Mutations in an antibody Fv designed against a Paenibacillus alvei transglycosylase

The target was a transglycosylase from Paenibacillus alvei, or possibly one domain of it: MNCTCNQCKHEFDIDVQSRVLFDDVEEMYFTCPKCSEHYRVTVSNTDIRKKIKQIQKATADGNVNRMKKLKKQVNKMVEDLKEEVKNHG

The starting antibody Fv had these chains: VH: EVKLVESGGGLVQPGGSLKLSCAASGITFSSYDMSWVRQTPEKRLEWVAYINKDGSIKYYPDTVKGRFTISRDNAKNSLYLQMSSLRSEDTAMYYCARVFTINGFKYGMDVWGAGTTVTVSS VL: DIQMTQSPSSLSASLGGKVTITCKASQDISKELAWYQHKPGKGPRLLIQYADKLQPDIPSRFTGSGSGRDYSFSISNLEPEDIAIYYCLQHFFLWTFGGGTQLEIK

Co-folded model of the target and the binder:
Amino acid sequence: MNCTCNQCKHEFDIDVQSRVLFDDVEEMYFTCPKCSEHYRVTVSNTDIRKKIKQIQKATADGNVNRMKKLKKQVNKMVEDLKEEVKNHG
Amino acid sequence: EVKLVESGGGLVQPGGSLKLSCAASGITFSSYDMSWVRQTPEKRLEWVAYINKDGSIKYYPDTVKGRFTISRDNAKNSLYLQMSSLRSEDTAMYYCARVFTINGFKYGMDVWGAGTTVTVSS
Amino acid sequence: DIQMTQSPSSLSASLGGKVTITCKASQDISKELAWYQHKPGKGPRLLIQYADKLQPDIPSRFTGSGSGRDYSFSISNLEPEDIAIYYCLQHFFLWTFGGGTQLEIK
């Protein structure tokens, strides 16, 4: 995915990386290669990652209703985790 | 620079087979899910195959299931589409495309090749 | 299967004007909808993800909106380079494109 850095206006292809923030919480992010500006894509924990595997299975099974329910659950879990990350530290 | 280049298109008779290739450069190919999408002569876009980054998960629409097989060779930065039992309705421009996935959500295709033409005709 | 009904199939507009294209899904897709521009000889270009999130290198005169089943895409201040076919794509369950809209500029 190509983007323009908001800070320095450099154009680059996004290279998504991950790191552990704390406990089982991981951040997916990328940085501008010119100015090192940090851009968070999302966060996850063990429970979220397990639910994502269930989404993959529901999709393979063609179970649209289960997949929709699981996606809504993951979205809520991610939003709750974002608040936890914001308040940590 | 991210670049995807399709090849292997051509003219084939109904019932025939054809293997398409897509060469990727400028990206860490093994980190990304990939897809094949075709544009029919009527200018409709149709998704025809998906493969995740390590090749363990593949999806197909019913229109091609059992006839098309997507595969990848991450060591060669290459994506493939094996097509068999070809029909006239498979005539299209075939594109390989990169799929971006976050939290189990599969987003649109953000990088595309210029396509390779497949014509299925007597 | 999720079906996408895109309207209109073609339209013509003047330079500097505004056009709007719509897509209706057969079920709620929770904003998992993208918009593409396609010009001859090139692969499609991603303009908008998640209904309203403009890609970083795309001009702000391209906009998207909608929720549930109903989605809209608009181009303002039309330029000659905007002549193309435009497609929506749902990515909620697998991938389904709309039928496409050919934009002409007179």
């Amino acid at each position: 995915m190509n983007c323009t850095c908001n800070q320095c206006k450099h154009e680059f292809d996004i290279d998504v990386q991950s790191r552990v923030l704390f406990d089982d919480v991981e951040e997916m992010y990328f940085t501008c290669p010119k100015c090192s500006e940090h851009y968070r894509v999302t966060v996850s924990n063990t429970d979220i990652r397990k639910k994502i595997k269930q989404i993959q299975k529901a999709t393979a099974d063609g179970n649209v209703n289960r997949m929709k329910k699981l996606k809504k659950q993951v979205n809520k879990m991610v939003e709750d985790l974002k608040e936890e990350v914001k308040n940590h530290g | 620079e991210v670049k995807l280049v399709e090849s292997g298109g051509g003219l084939v008779q109904p019932g025939g087979s054809l293997k398409l290739s897509c060469a990727a450069s400028g990206i860490t190919f093994s980190s990304y899910d990939m897809s094949w999408v075709r544009q029919t002569p009527e200018k409709r876009l149709e998704w025809v195959a998906y493969i995740n980054k390590d090749g363990s998960i593949k999806y197909y629409p019913d229109t091609v299931k059992g006839r098309f097989t997507i595969s990848r060779d991450n060591a060669k930065n290459s994506l493939y589409l094996q097509m068999s039992s070809l029909r006239s309705e498979d005539t299209a421009m075939y594109y390989c495309a990169r799929v971006f996935t976050i939290n189990g959500f599969k987003y649109g295709m953000d990088v595309w090749g210029a396509g390779t033409t497949v014509t299925v005709s007597s | 299967d999720i079906q996408m009904t895109q309207s209109p199939s073609s339209l013509s507009a003047s330079l500097g004007g505004k056009v709007t294209i719509t897509c209706k899904a057969s079920q709620d897709i929770s904003k998992e909808l993208a918009w593409y521009q396609h010009k001859p000889g090139k692969g499609p270009r991603l303009l908008i993800q998640y209904a309203d999130k403009l890609q970083p290198d795309i001009p702000s005169r391209f906009t998207g909106s909608g929720s549930g089943r109903d989605y809209s895409f608009s181009i303002s201040n039309l330029e000659p380079e905007d002549i193309a076919i435009y497609y929506c794509l749902q990515h909620f369950f697998l991938w389904t494109f709309g039928g496409g809209t050919q934009l002409e500029i007179k």

The site spanned a helical region from Ile52 to Asn75 and a patch of strands and loops that included Met1, Asp13, Val16 and Thr42. CDR-H2, CDR-L1 and CDR-L3 met the helices, while CDR-H3 reached both regions. Antibody residues carry VH or VL throughout, and unprefixed residues belong to the target. Numbering is sequential along each chain and follows no antibody scheme.

All structures and outcomes were computed, and none was checked by experiment. Each candidate was compared with its parent, the best design at that point.

1. In our computational screen, VL Phe92→Tyr was predicted to weaken binding. In the parent, this CDR-L3 ring lay against Met67 and Lys68, and its backbone hydrogen-bonded to Lys71. The added hydroxyl may have been hard to accommodate, but the candidate could not be placed reliably on the target, so the cause remained uncertain. The parent stayed.

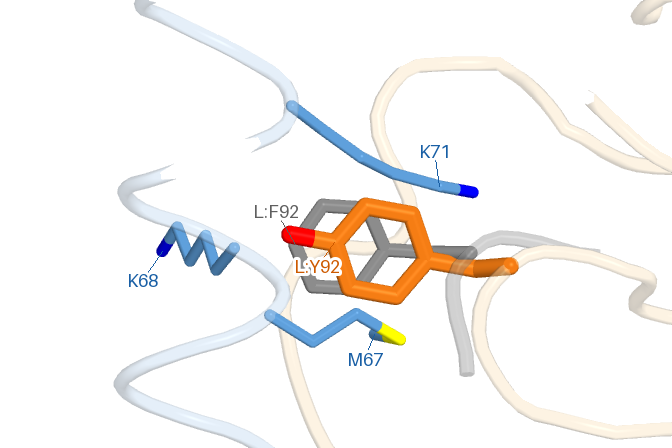
VL Phe92→Tyr is shown with the old side chain in gray, the new one in orange, and target residues Met67, Lys68 and Lys71 in blue. Each close-up shows one of several predicted models, with close polar atoms joined by dashes; some don't hold up in repeat predictions, and the text doesn't count them.

2. According to the prediction, VH Tyr59→Trp made the antibody much worse at holding the target. The CDR-H2 tyrosine had rested on Thr59 and Ala60 and hydrogen-bonded to the backbone of Gln56. Tryptophan is bulkier and lacks the hydroxyl, and either difference could have spoiled that fit. No dependable structure emerged to settle the matter, and tyrosine was retained.

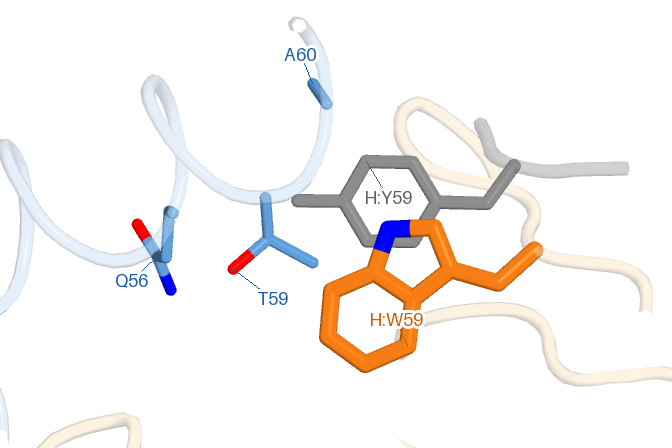
VH Tyr59→Trp is shown beside Gln56, Thr59 and Ala60.

3. VH Gly104→Lys likely disfavored complex formation. The CDR-H3 glycine had only grazed Ile52 and Ile55, and the candidate's binding geometry was uncertain. That stretch of the target is rich in lysine, so another positive charge may have been unwelcome. The mutation was dropped.

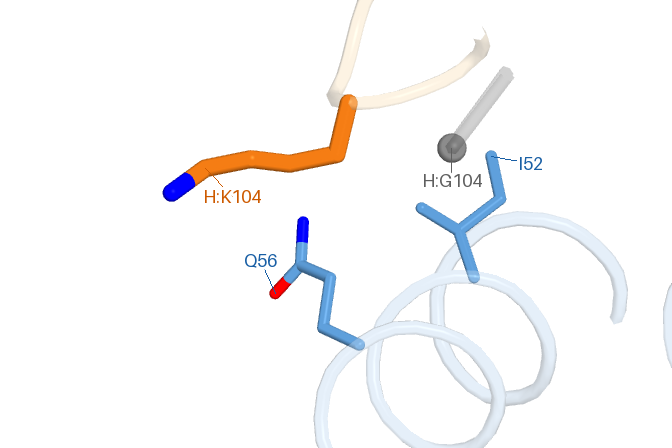
VH Gly104→Lys appears with Ile52 and Gln56.

4. VL Phe92→Ala was predicted in our screen to strengthen binding. Alanine gave up the ring's contacts with Met67 and Lys68 but kept the backbone hydrogen bond to Lys71. Lys68 gained hydrogen bonds with VL Gln27 and the backbone of VL Asp28, and VH Phe105 met Ile55. Meanwhile, VH Phe100 lost its packing against Val16, as did VH Asp110 against Met1. Taken with the tyrosine result, this suggested that a small side chain let CDR-L1 settle around Lys68. This candidate became the parent.

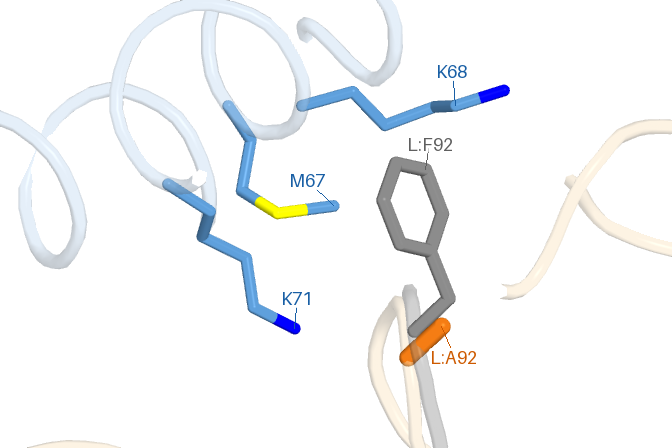
VL Phe92→Ala is drawn with Met67, Lys68 and Lys71.

5. By the prediction, VH Asp110→Asn left the antibody worse at holding the target. The CDR-H3 aspartate had hydrogen-bonded to the backbone of Met1 while sitting near the like charge of Asp13. Asparagine removed that repulsion and still touched Met1, but it lost the hydrogen bond, which apparently mattered more. Aspartate stayed.

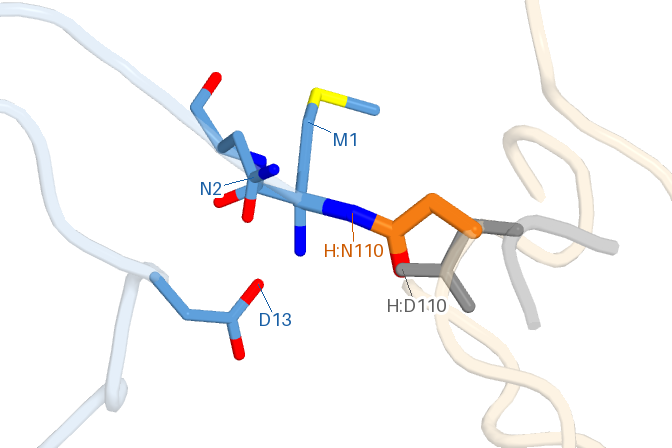
VH Asp110→Asn is shown near Met1, Asn2 and Asp13.

6. VL Pro56→Tyr likely left complex formation about the same. In CDR-L2, proline had touched Asn2 and Cys3. Tyrosine kept Asn2 and exchanged Cys3 for contact and a hydrogen bond with Glu11. The trade seemed roughly even, perhaps because such a bond must compete with water, and it was not carried forward.

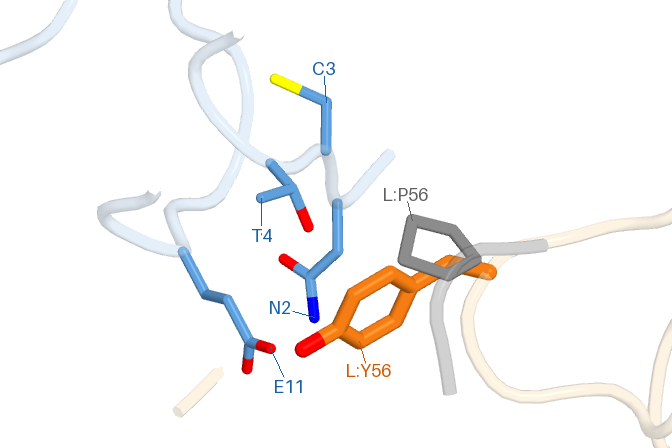
VL Pro56→Tyr appears with Asn2, Cys3, Thr4 and Glu11.

7. In the computational screen, VH Ile57→Leu was predicted to strengthen binding. Both side chains lay against Gln56 from CDR-H2, so the contacts did not explain the gain. Leucine branches farther from the backbone and may simply have fitted the helix surface more comfortably. It joined VL Ala92 in the parent.

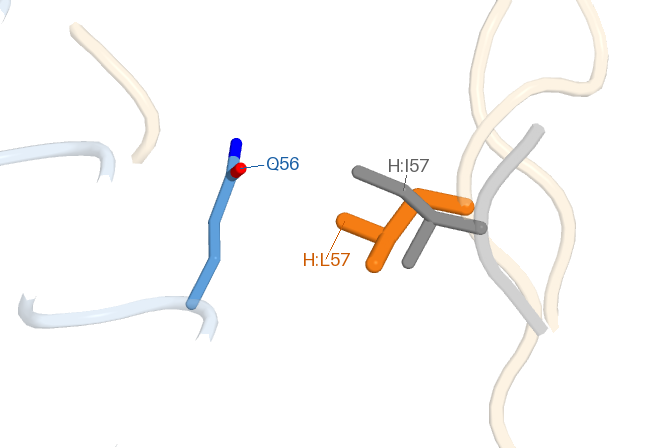
VH Ile57→Leu is shown beside Gln56.

8. According to the prediction, VL His91→Gln loosened the antibody's hold. Either residue at this CDR-L3 position only brushed Lys71, and the differences arose elsewhere. CDR-H1 gained contacts with Asp15 and Val16, but VH Tyr59 lost its hydrogen bond to Gln56, VH Arg98 its salt bridge with Asp13, and VH Asn103 its contact with Ile52. Histidine may therefore have helped to position the VH loops, and it was kept.

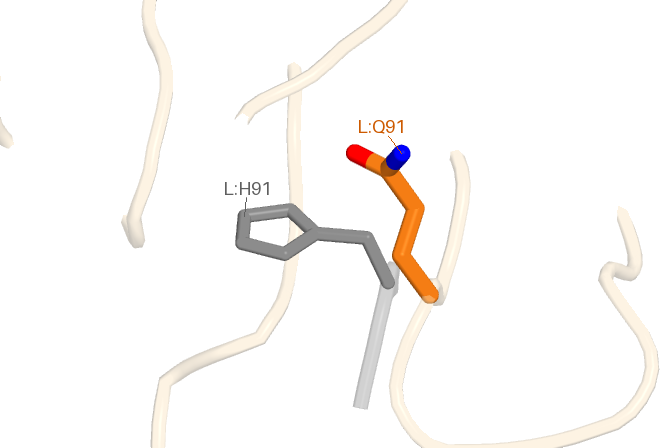
VL His91→Gln is shown with no target residue close enough to be drawn.

9. VL Gln55→His likely disfavored complex formation by a wide margin. This CDR-L2 glutamine had no consistent contact with the target, and the candidate gave no trustworthy arrangement of the complex. The contacts thus offered no explanation, although a role in supporting neighboring loops was possible. The parent was unchanged.

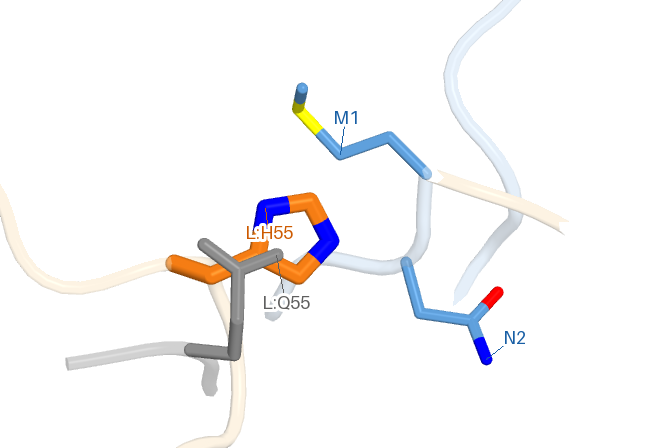
VL Gln55→His is drawn with Met1 and Asn2.

10. In our screen, VH Arg98→His was predicted to leave binding essentially unchanged. At the base of CDR-H3, histidine lost arginine's salt bridge with Asp13 and made no lasting contact of its own. However, the backbone of VH Val2 gained a hydrogen bond to Asp13, and VH Asp110 no longer sat close to that negative charge. These effects may have cancelled out. Arginine remained.

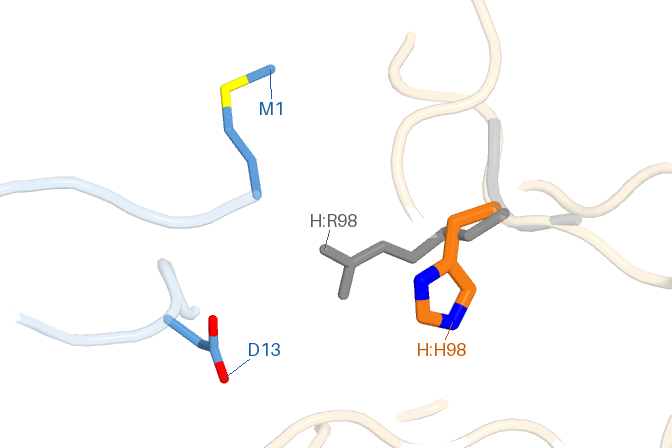
VH Arg98→His appears with Met1 and Asp13.

11. As modelled, VH Asn103→Val made the antibody far worse at holding the target. Valine preserved this CDR-H3 position's packing against Thr42 and Ile52, but it could not reproduce asparagine's hydrogen bonds to Thr42 and the backbone of Val43. Losing those polar links probably outweighed a new contact between VL Gln49 and Met1. The mutation was discarded.

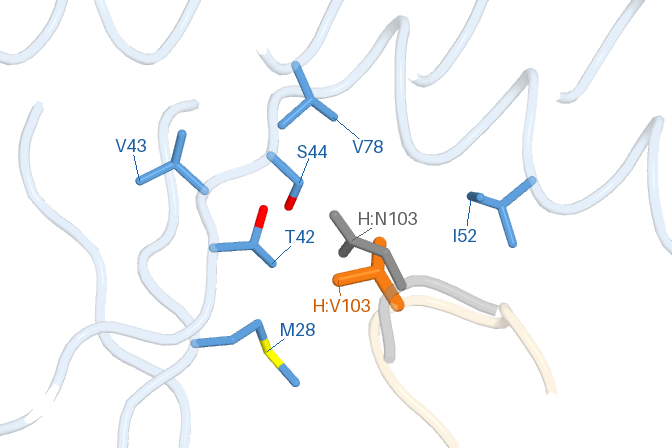
VH Asn103→Val is shown among target residues including Thr42, Val43 and Ile52.

12. VL Phe93→Tyr likely disfavored complex formation strongly. The CDR-L3 phenylalanine had nestled among Thr59, Gly62, Val64 and Met67, and tyrosine kept all but Gly62. That seemed a small change for so large a penalty, suggesting that the hydroxyl was costly on this mostly nonpolar patch. Phenylalanine stayed.

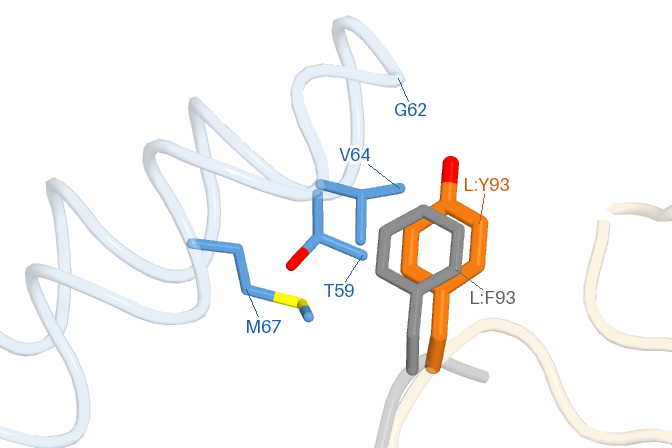
VL Phe93→Tyr is drawn with Thr59, Gly62, Val64 and Met67.

13. VH Phe100→Ile was predicted in the screen to weaken binding. The CDR-H3 ring had pressed against Met1, which isoleucine scarcely reached. VH Asn103 also lost its hydrogen bond to Thr42 and its contact with Ile52. Aromatic rings pair well with methionine, and this one may have steadied the rest of the loop too. It was retained.

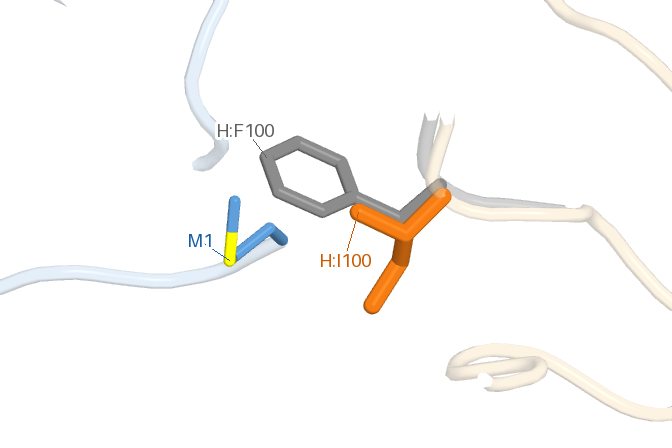
VH Phe100→Ile is shown beside Met1.

14. According to the prediction, VL Phe93→Ile greatly weakened the antibody's hold. Isoleucine still met Thr59, Gly62 and Val64 but missed Met67. Elsewhere, VH Tyr59 shifted its packing from Thr59 to Gln56, VH Ile102 lost Thr42, and VH Arg98 lost its salt bridge, although CDR-H1 gained hydrogen bonds to Asp15 and Val16. Together with the tyrosine result, this implied that the site favored both the reach of a ring and a nonpolar tip. The parent stood.

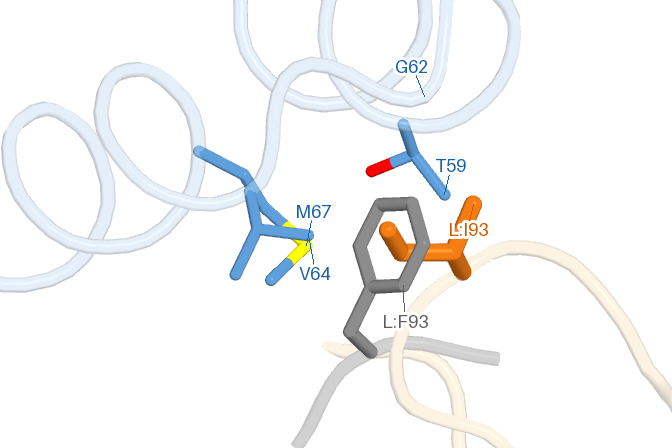
VL Phe93→Ile appears with Thr59, Gly62, Val64 and Met67.

15. VH Phe105→Gln likely had little effect on complex formation. The CDR-H3 ring had lain along Lys71, Val74 and Asn75. Glutamine stayed against Lys71, lost Val74 and hydrogen-bonded to Asn75, so a polar bond may have made up for the lost packing. The mutation was not adopted.

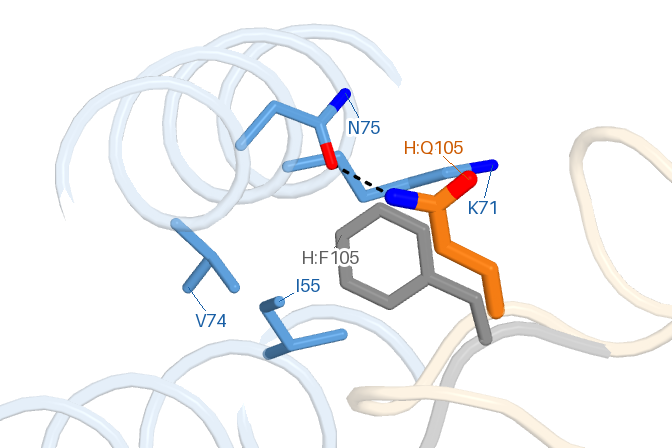
VH Phe105→Gln is shown with Ile55, Lys71, Val74 and Asn75.

16. In our computational screen, VH Gly104→Glu was predicted to strengthen binding. Where glycine had merely skimmed Ile52, glutamate lay against Ile52, Ile55 and Gln56 and hydrogen-bonded to Gln56. VH Ser31 gained a hydrogen bond to Asp15, VH Tyr32 bonded to the backbone of Met1, and VH Tyr107 also reached Met1, while VH Asn103 lost its packing against Thr42. Since lysine had fared worse here, length alone seemed insufficient, and the carboxylate probably suited this positively charged helix. The mutation was kept.

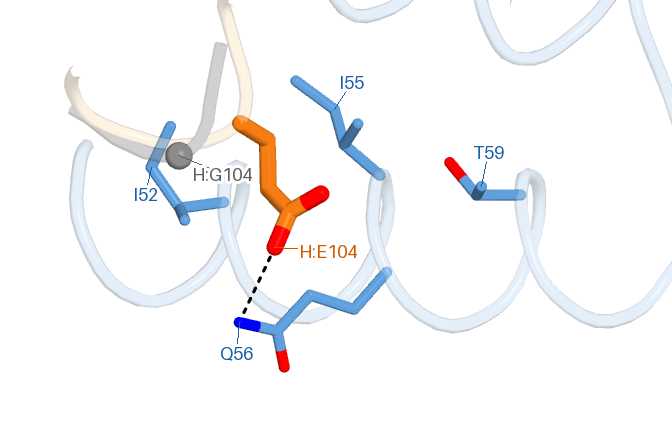
VH Gly104→Glu is drawn with Ile52, Ile55, Gln56 and Thr59.

The best design overall was VH Ile57→Leu/VH Gly104→Glu/VL Phe92→Ala: VH: EVKLVESGGGLVQPGGSLKLSCAASGITFSSYDMSWVRQTPEKRLEWVAYINKDGSLKYYPDTVKGRFTISRDNAKNSLYLQMSSLRSEDTAMYYCARVFTINEFKYGMDVWGAGTTVTVSS VL: DIQMTQSPSSLSASLGGKVTITCKASQDISKELAWYQHKPGKGPRLLIQYADKLQPDIPSRFTGSGSGRDYSFSISNLEPEDIAIYYCLQHAFLWTFGGGTQLEIK

It was predicted to bind far better than the starting Fv, and its interface was modelled with confidence.

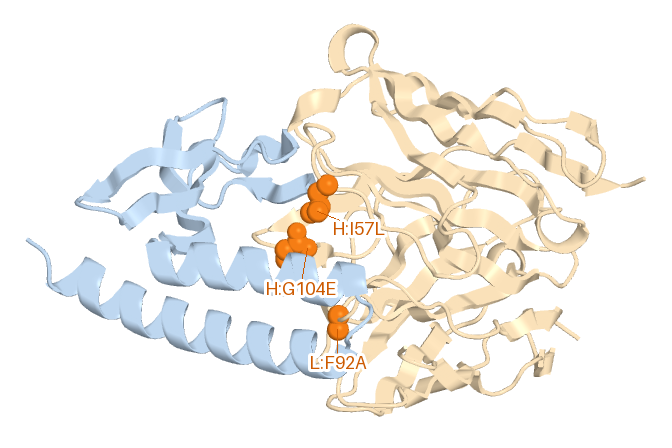
The whole final complex is shown with the target in pale blue, the antibody in pale orange, and the side chains that differ from the start as orange spheres.

Along the target's helices, the predictions favored phenylalanine at VL 93 against Val64 and Met67, tyrosine at VH 59 against Thr59 and Ala60, leucine at VH 57 beside Gln56, and glutamate at VH 104 across Ile52, Ile55 and Gln56. They preferred a small residue at VL 92, whose backbone held Lys71 alongside a salt bridge from VL Glu32.

Toward the strands, they favored an aromatic ring at VH 100 against Met1, asparagine at VH 103 and aspartate at VH 110, although the earlier hydrogen bonds of the latter two were not evident in the final interface. VL 56, VH 98 and VH 105 each tolerated the one alternative tried. The predictions argued against tyrosine at VL 92 or VL 93, isoleucine at VL 93 or VH 100, tryptophan at VH 59, valine at VH 103 and lysine at VH 104. They also favored keeping VL Gln55 and VL His91, even though these made little or no contact with the target.